Q: The target is a Tlde1 domain-containing protein, with this sequence: MYLCHSFLKNMDFLYEQRSGNFYLADIEDGRALVACGYSGKGQSRNNPVHQDRQALGPLPCGVWRIHPAITHKRLGPIAIPLTQTKGETFGRSAFYIHGDNSRGDYSASSGCIILPRDVRTFVSRSGIGTLTVVPG

The starting nanobody, numbered sequentially rather than by an antibody scheme, is: EVQLVESGGGLVQPGGSLRLSCAASGFTFELSFMSWVRQAPGKGLEWVATIYPLDGGTDYVDSVKGRFTISRDNAKKSLYLQMNSLRAEDTAVYYCARGGFFSLSSEYRGQGTLVTVSS

The predicted pose of the binder on its target:
């Protein structure tokens, strides 16, 4: 079964900076929690007031285009590039959704969103091209 | 508020079949990743299968591939596990859970239903 173009147009993913919660959302049918991830480093991890901090803050609020997944030299398999279409990047760049490191100590992000492999696989397969980021 | 209620377990001979059901409420079922997990006596929790939202994609642990089928009915907010060619090592309490293999949370699983495969 394939999703029609207009169905995908009404759907996006949603990330809450403060909670780390990642949702699949339908404009009419509400949203479902998919996973809890994180974004940013140290005291700036998941902290909306730090979103302007280079290499430390969470992925900035706004509307983001989701691009096809790649295998990244440093970020590993299923790294999903993001470009902002609405909002402010504060001069920051190189935004992705990618996987955690093996340490499990919240050290894999300098501003990317960290999510599990099955979630990232679904995102890349879904055909949904929009991620909305809010403070949460 | 999230509720998951499993049913359909029982005693079955090796080679037999069972169908497990899970009734879900309190969340947007049709947009959720859903899984079956199981716990054999004296052992830890083992992921069995996941069904994805939207396209209905599925993943299974290797030991059940070809024997078990996960499915969902979004209108009834129900998750199913069809278990065929059952073996003694499938004996476990089976739990319905919200989440996928790498994203499972113990917070959102039911009380479980016992499957015993024995002569």

A: All structures and mutation effects here are inferred from computed models, not measured.

Q: For binding, is isoleucine in place of the nanobody's Leu54 an upgrade or a downgrade?

A: A predicted downgrade. Neither the start nor this CDR2 variant has a reliable pose, so contacts cannot say why. The start remains the template, the best design so far.

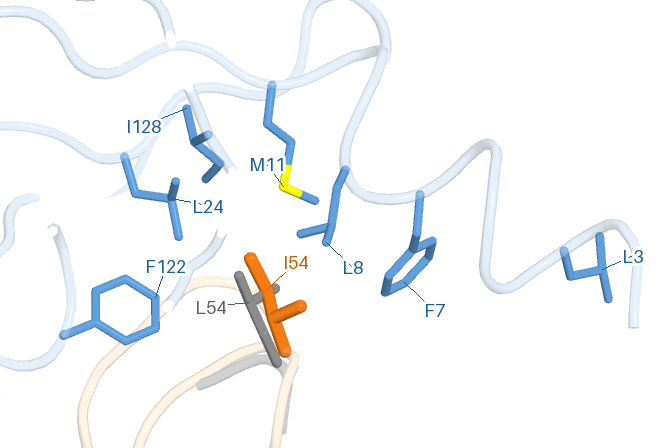
Isoleucine in place of Leu54 near target Met11, Leu24 and Phe122, with the old side chain gray, the new one orange and target residues blue. In every panel, a dashed line is a polar contact in that particular model; a bond that most other predictions lack is treated as absent in the text.

Q: Aspartate in place of Ser103: good idea or bad idea?

A: Bad idea; predicted binding drops. With this CDR3 mutation the docking is still uncertain, leaving the cause open.

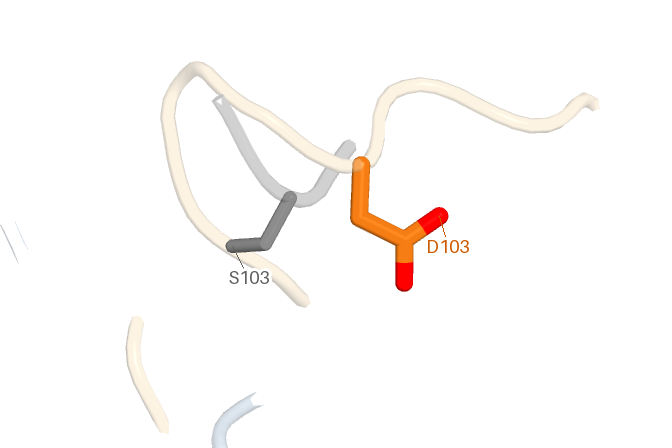
Aspartate in place of Ser103, with the old binder laid onto the new pose and no target residue close enough to draw.

Q: Is arginine in place of Phe101 worth synthesizing for tighter binding?

A: Yes, the predicted gain is large. The nanobody now docks convincingly, with the backbone of Arg101 in CDR3 hydrogen-bonding to target Asp118. That bond needs no particular side chain, but a positive charge may suit the acidic neighbor better than a phenyl ring. Arg101 joins the template.

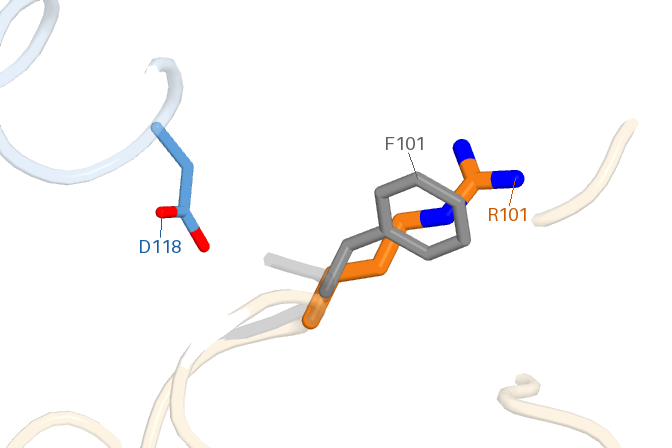
Arginine in place of Phe101, with target Asp118.

Q: Is tyrosine in place of Ser32 an upgrade or a downgrade?

A: A downgrade, as modelled. In CDR1, Ser32 only grazes target Ala32, whereas tyrosine rests against it and hydrogen-bonds to the backbone of target Leu33. Packing grows elsewhere, but binder Thr28 loses its hydrogen bond to target Arg31, and binder Asp55 its salt bridge to target Arg125. Those losses may outweigh the gains.

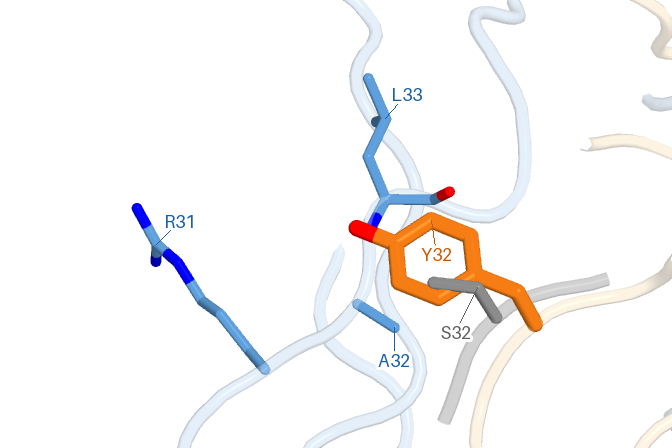
Tyrosine in place of Ser32, with target Arg31, Ala32 and Leu33.

Q: Leucine in place of Gly56: good or bad for binding?

A: Bad; expected affinity falls. This CDR2 glycine has no lasting contact, while leucine lies against target Phe122 and Ser126 and makes a backbone hydrogen bond to Arg125. However, the binder's Thr28 and Asp55 links break again, and its Pro53 leaves target Leu24, suggesting that the bulk shifts the fit.

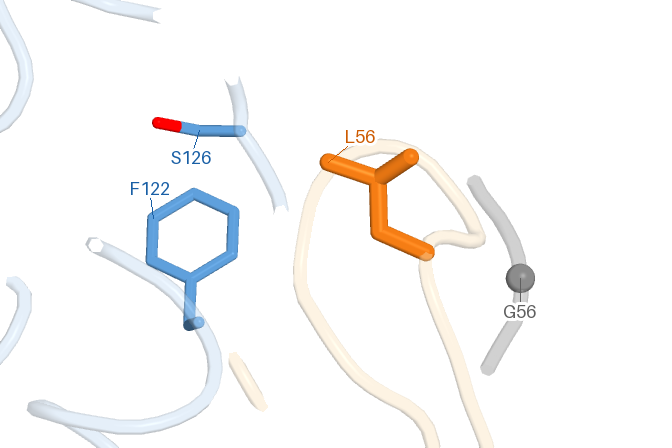
Leucine in place of Gly56 near target Phe122 and Ser126, with the old binder laid onto the new pose.

Q: Would arginine in place of Phe102 be worth making?

A: No, it is predicted to bind far worse. Phe102 in CDR3 sits against target Pro116 and Asp118, with a backbone hydrogen bond to the latter. Arginine leaves no dependable pose, so the ring's packing seems more useful here than a complementary charge.

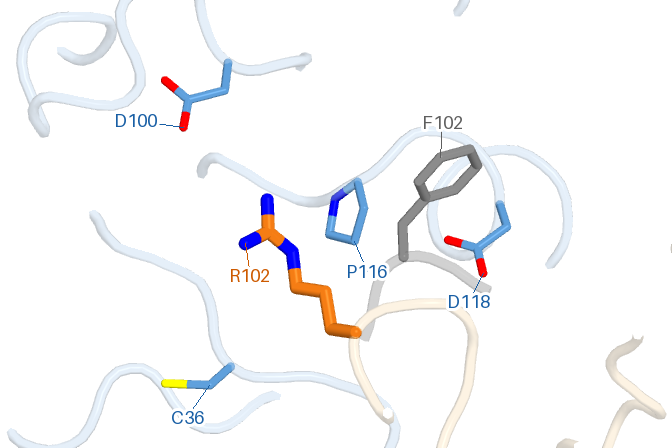
Arginine in place of Phe102, with target Pro116 and Asp118.

Q: Upgrade or downgrade: phenylalanine in place of Leu31?

A: A large predicted downgrade. Leu31 in CDR1 nestles against target Leu24 and Arg31, and with phenylalanine the docking becomes uncertain. Both are hydrophobic, so the ring is probably too big or the wrong shape.

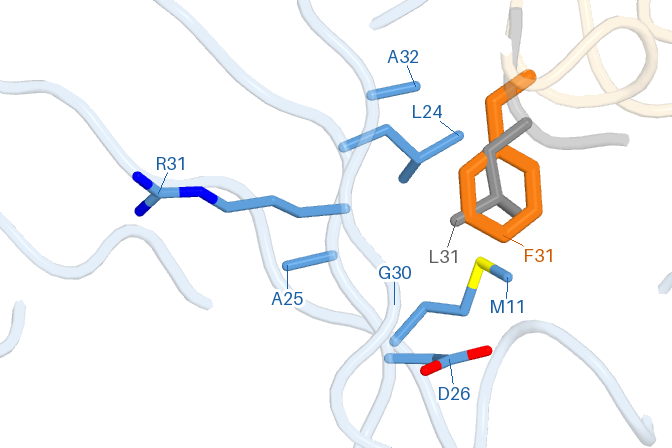
Phenylalanine in place of Leu31, with target Leu24 and Arg31.

Q: Is aspartate in place of Thr28 a good idea?

A: No; computed binding drops sharply. Thr28 in CDR1 hydrogen-bonds to the backbone of target Arg31, and the variant has no clear pose. Aspartate lacks threonine's hydroxyl donor and may also be repelled by target Asp29.

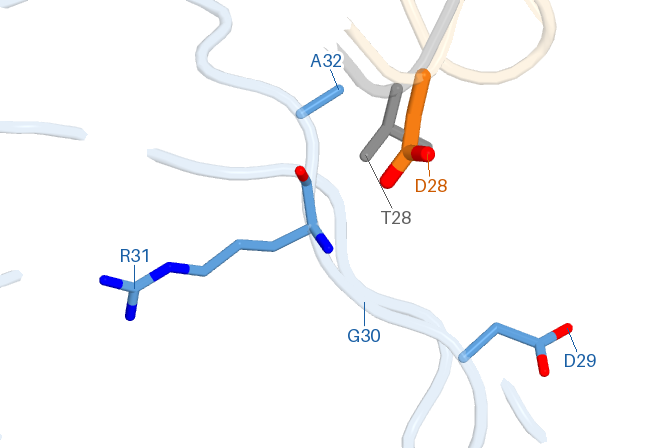
Aspartate in place of Thr28, with target Asp29 and Arg31.

Q: Does asparagine in place of Gly57 merit synthesis?

A: Likely yes; predicted binding improves. Gly57 in CDR2 has no consistent partner, while asparagine brushes target Arg125. A polar amide plausibly suits that charged neighbor, though so light a touch hardly explains the gain. The template now carries Asn57 and Arg101.

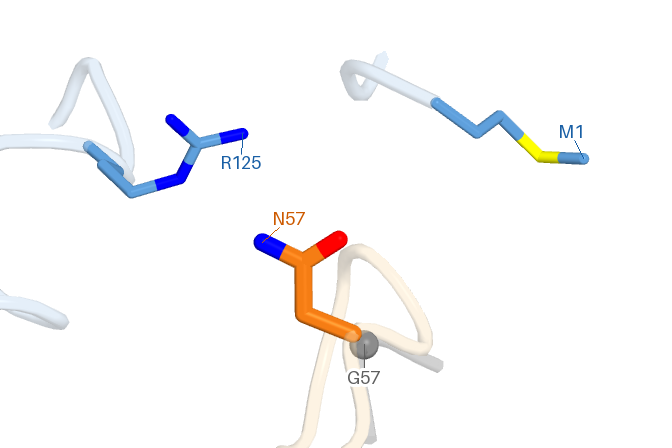
Asparagine in place of Gly57, with target Met1 and Arg125.

Q: Is glycine in place of Phe33 an upgrade or a downgrade?

A: A steep downgrade in the predictions. This CDR1 ring covers target Val34, Val119 and Phe122. Glycine gives no trustworthy pose, presumably because it leaves that hydrophobic patch bare.

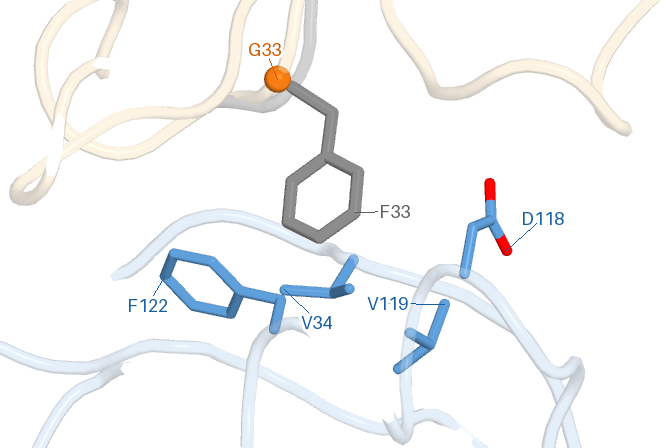
Glycine in place of Phe33, laid onto the earlier design's pose, with target Val34, Val119 and Phe122.

Q: Tyrosine in place of Phe102: good idea or bad?

A: Bad; modelled binding weakens. Tyrosine keeps phenylalanine's packing and backbone hydrogen bond with target Asp118, and reaches target Pro116 and Arg117, which Phe102 misses in this template. Binder Phe33 and Tyr52 also meet Asp118. These contacts do not explain the drop, though partly burying a hydroxyl may carry a cost.

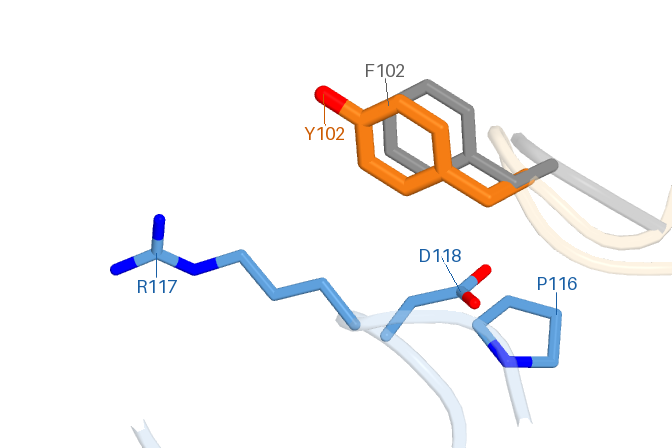
Tyrosine in place of Phe102, with target Pro116, Arg117 and Asp118.

Q: If I want tighter binding, should I make arginine in place of Tyr52?

A: No, it is expected to bind much worse. Tyr52 in CDR2 leans on target Phe122, and arginine leaves the placement unresolved. A flexible, charged chain is probably a poor substitute for that aromatic contact.

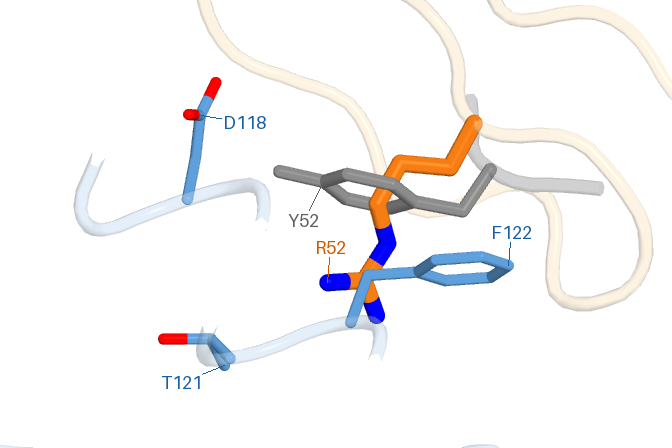
Arginine in place of Tyr52, with target Asp118, Thr121 and Phe122.

Q: Is asparagine in place of Asp55 a move up or down?

A: Far down in predicted binding. In this template Asp55, in CDR2, only skims target Met1, so its contacts do not explain why the variant lacks a reliable pose. Its earlier salt bridge with target Arg125 hints that the negative charge matters.

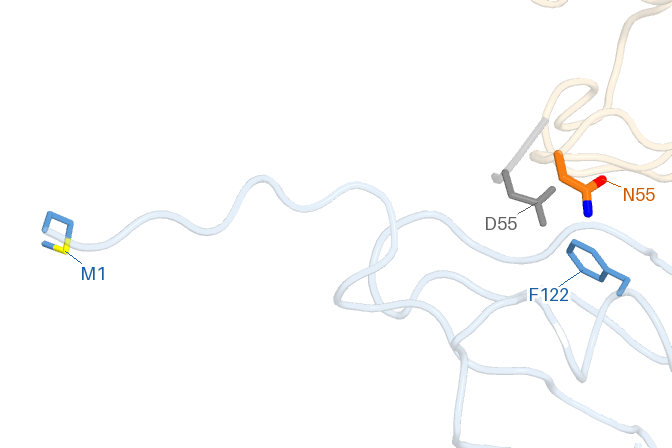
Asparagine in place of Asp55, with target Met1 and Phe122.

Q: Histidine in place of Pro53: good idea or bad idea?

A: Bad idea; computed affinity falls steeply. Pro53 in CDR2 fits against target Leu24 and Phe122, while the histidine variant docks unconvincingly. Proline's compact, rigid ring may both fill this spot and shape the loop.

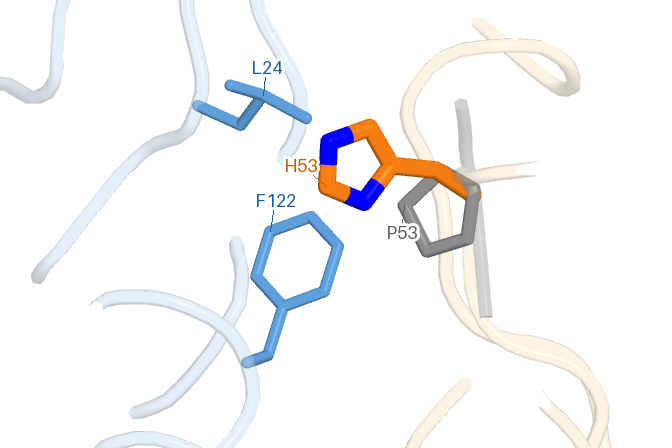
Histidine in place of Pro53, laid onto the earlier design's pose, with target Leu24 and Phe122.

Q: Is methionine in place of Pro53 worth synthesizing?

A: No, it too is predicted to bind far worse. Methionine keeps target Phe122 but trades Leu24 for Val34. Despite new packing elsewhere, binder Leu31 slips off target Leu24 and Arg31, and binder Thr28 loses its hydrogen bond. Hydrophobicity apparently cannot replace proline's shape.

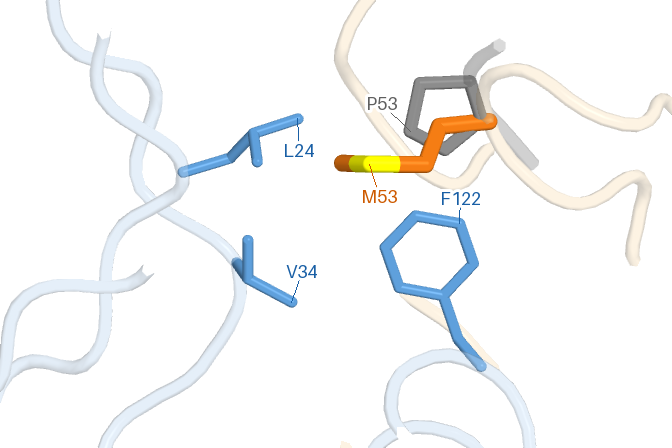
Methionine in place of Pro53, with target Leu24, Val34 and Phe122.

Q: Is arginine in place of Glu30 an upgrade or a downgrade?

A: A large predicted upgrade. Glu30 in CDR1 has no stable contact, whereas arginine forms salt bridges with target Asp26 and Asp29, likely turning repulsion into attraction. Binder Leu31 gains target Ala25 and binder Tyr52 gains target Arg125, while binder Leu54 leaves target Phe122. Arg30 joins the template.

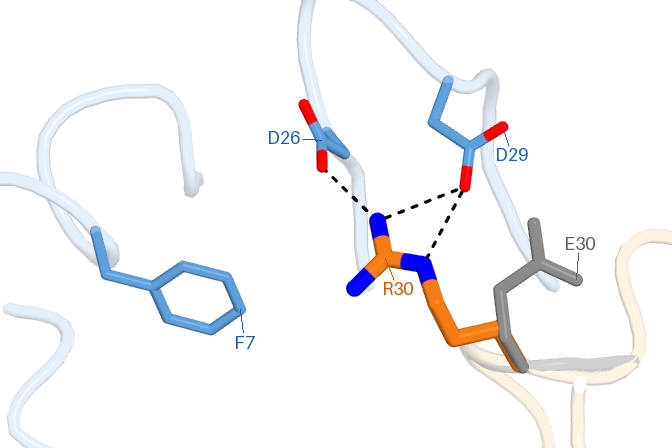
Arginine in place of Glu30, with target Phe7, Asp26 and Asp29.

Q: Which design ranks best overall?

A: The one with Arg30, Asn57 and Arg101, which has a confidently modelled interface and far better predicted binding than the start: EVQLVESGGGLVQPGGSLRLSCAASGFTFRLSFMSWVRQAPGKGLEWVATIYPLDGNTDYVDSVKGRFTISRDNAKKSLYLQMNSLRAEDTAVYYCARGGRFSLSSEYRGQGTLVTVSS

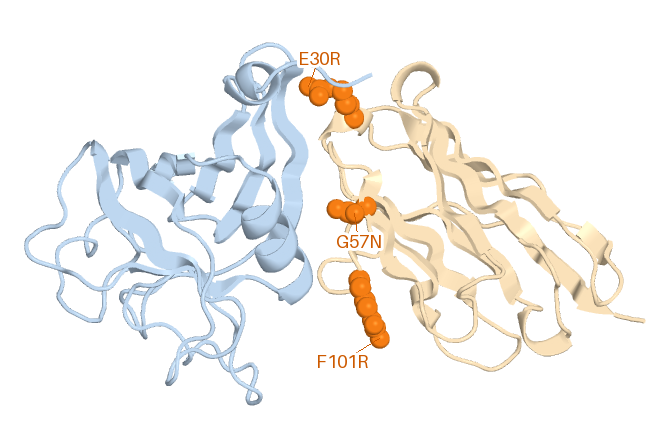
The whole final complex, with the target pale blue, the binder pale orange and side chains that differ from the start as orange spheres.

Q: What does this target want from a binder?

A: The predictions favor a closely fitted hydrophobic center. The binder supplies aromatic Phe33 and Tyr52, aliphatic Leu31 and Leu54, and rigid Pro53 over the target's Met11, Leu24, Val34, Val119 and Phe122.

Around it, they favor matched polar groups: binder Arg30 against target Asp26 and Asp29, binder Asp55 and Asn57 beside target Arg125, and binder Thr28 at the backbone of target Arg31. In CDR3 they prefer positive Arg101 and the plain ring of Phe102, both making backbone hydrogen bonds to target Asp118.

They disfavor extra bulk at binder positions 31, 32 and 56, negative charge at 28 and 30, neutralizing Asp55, and replacing the rings at 33, 52, 53 or 102. Added packing is not favored when existing polar links are lost along with it.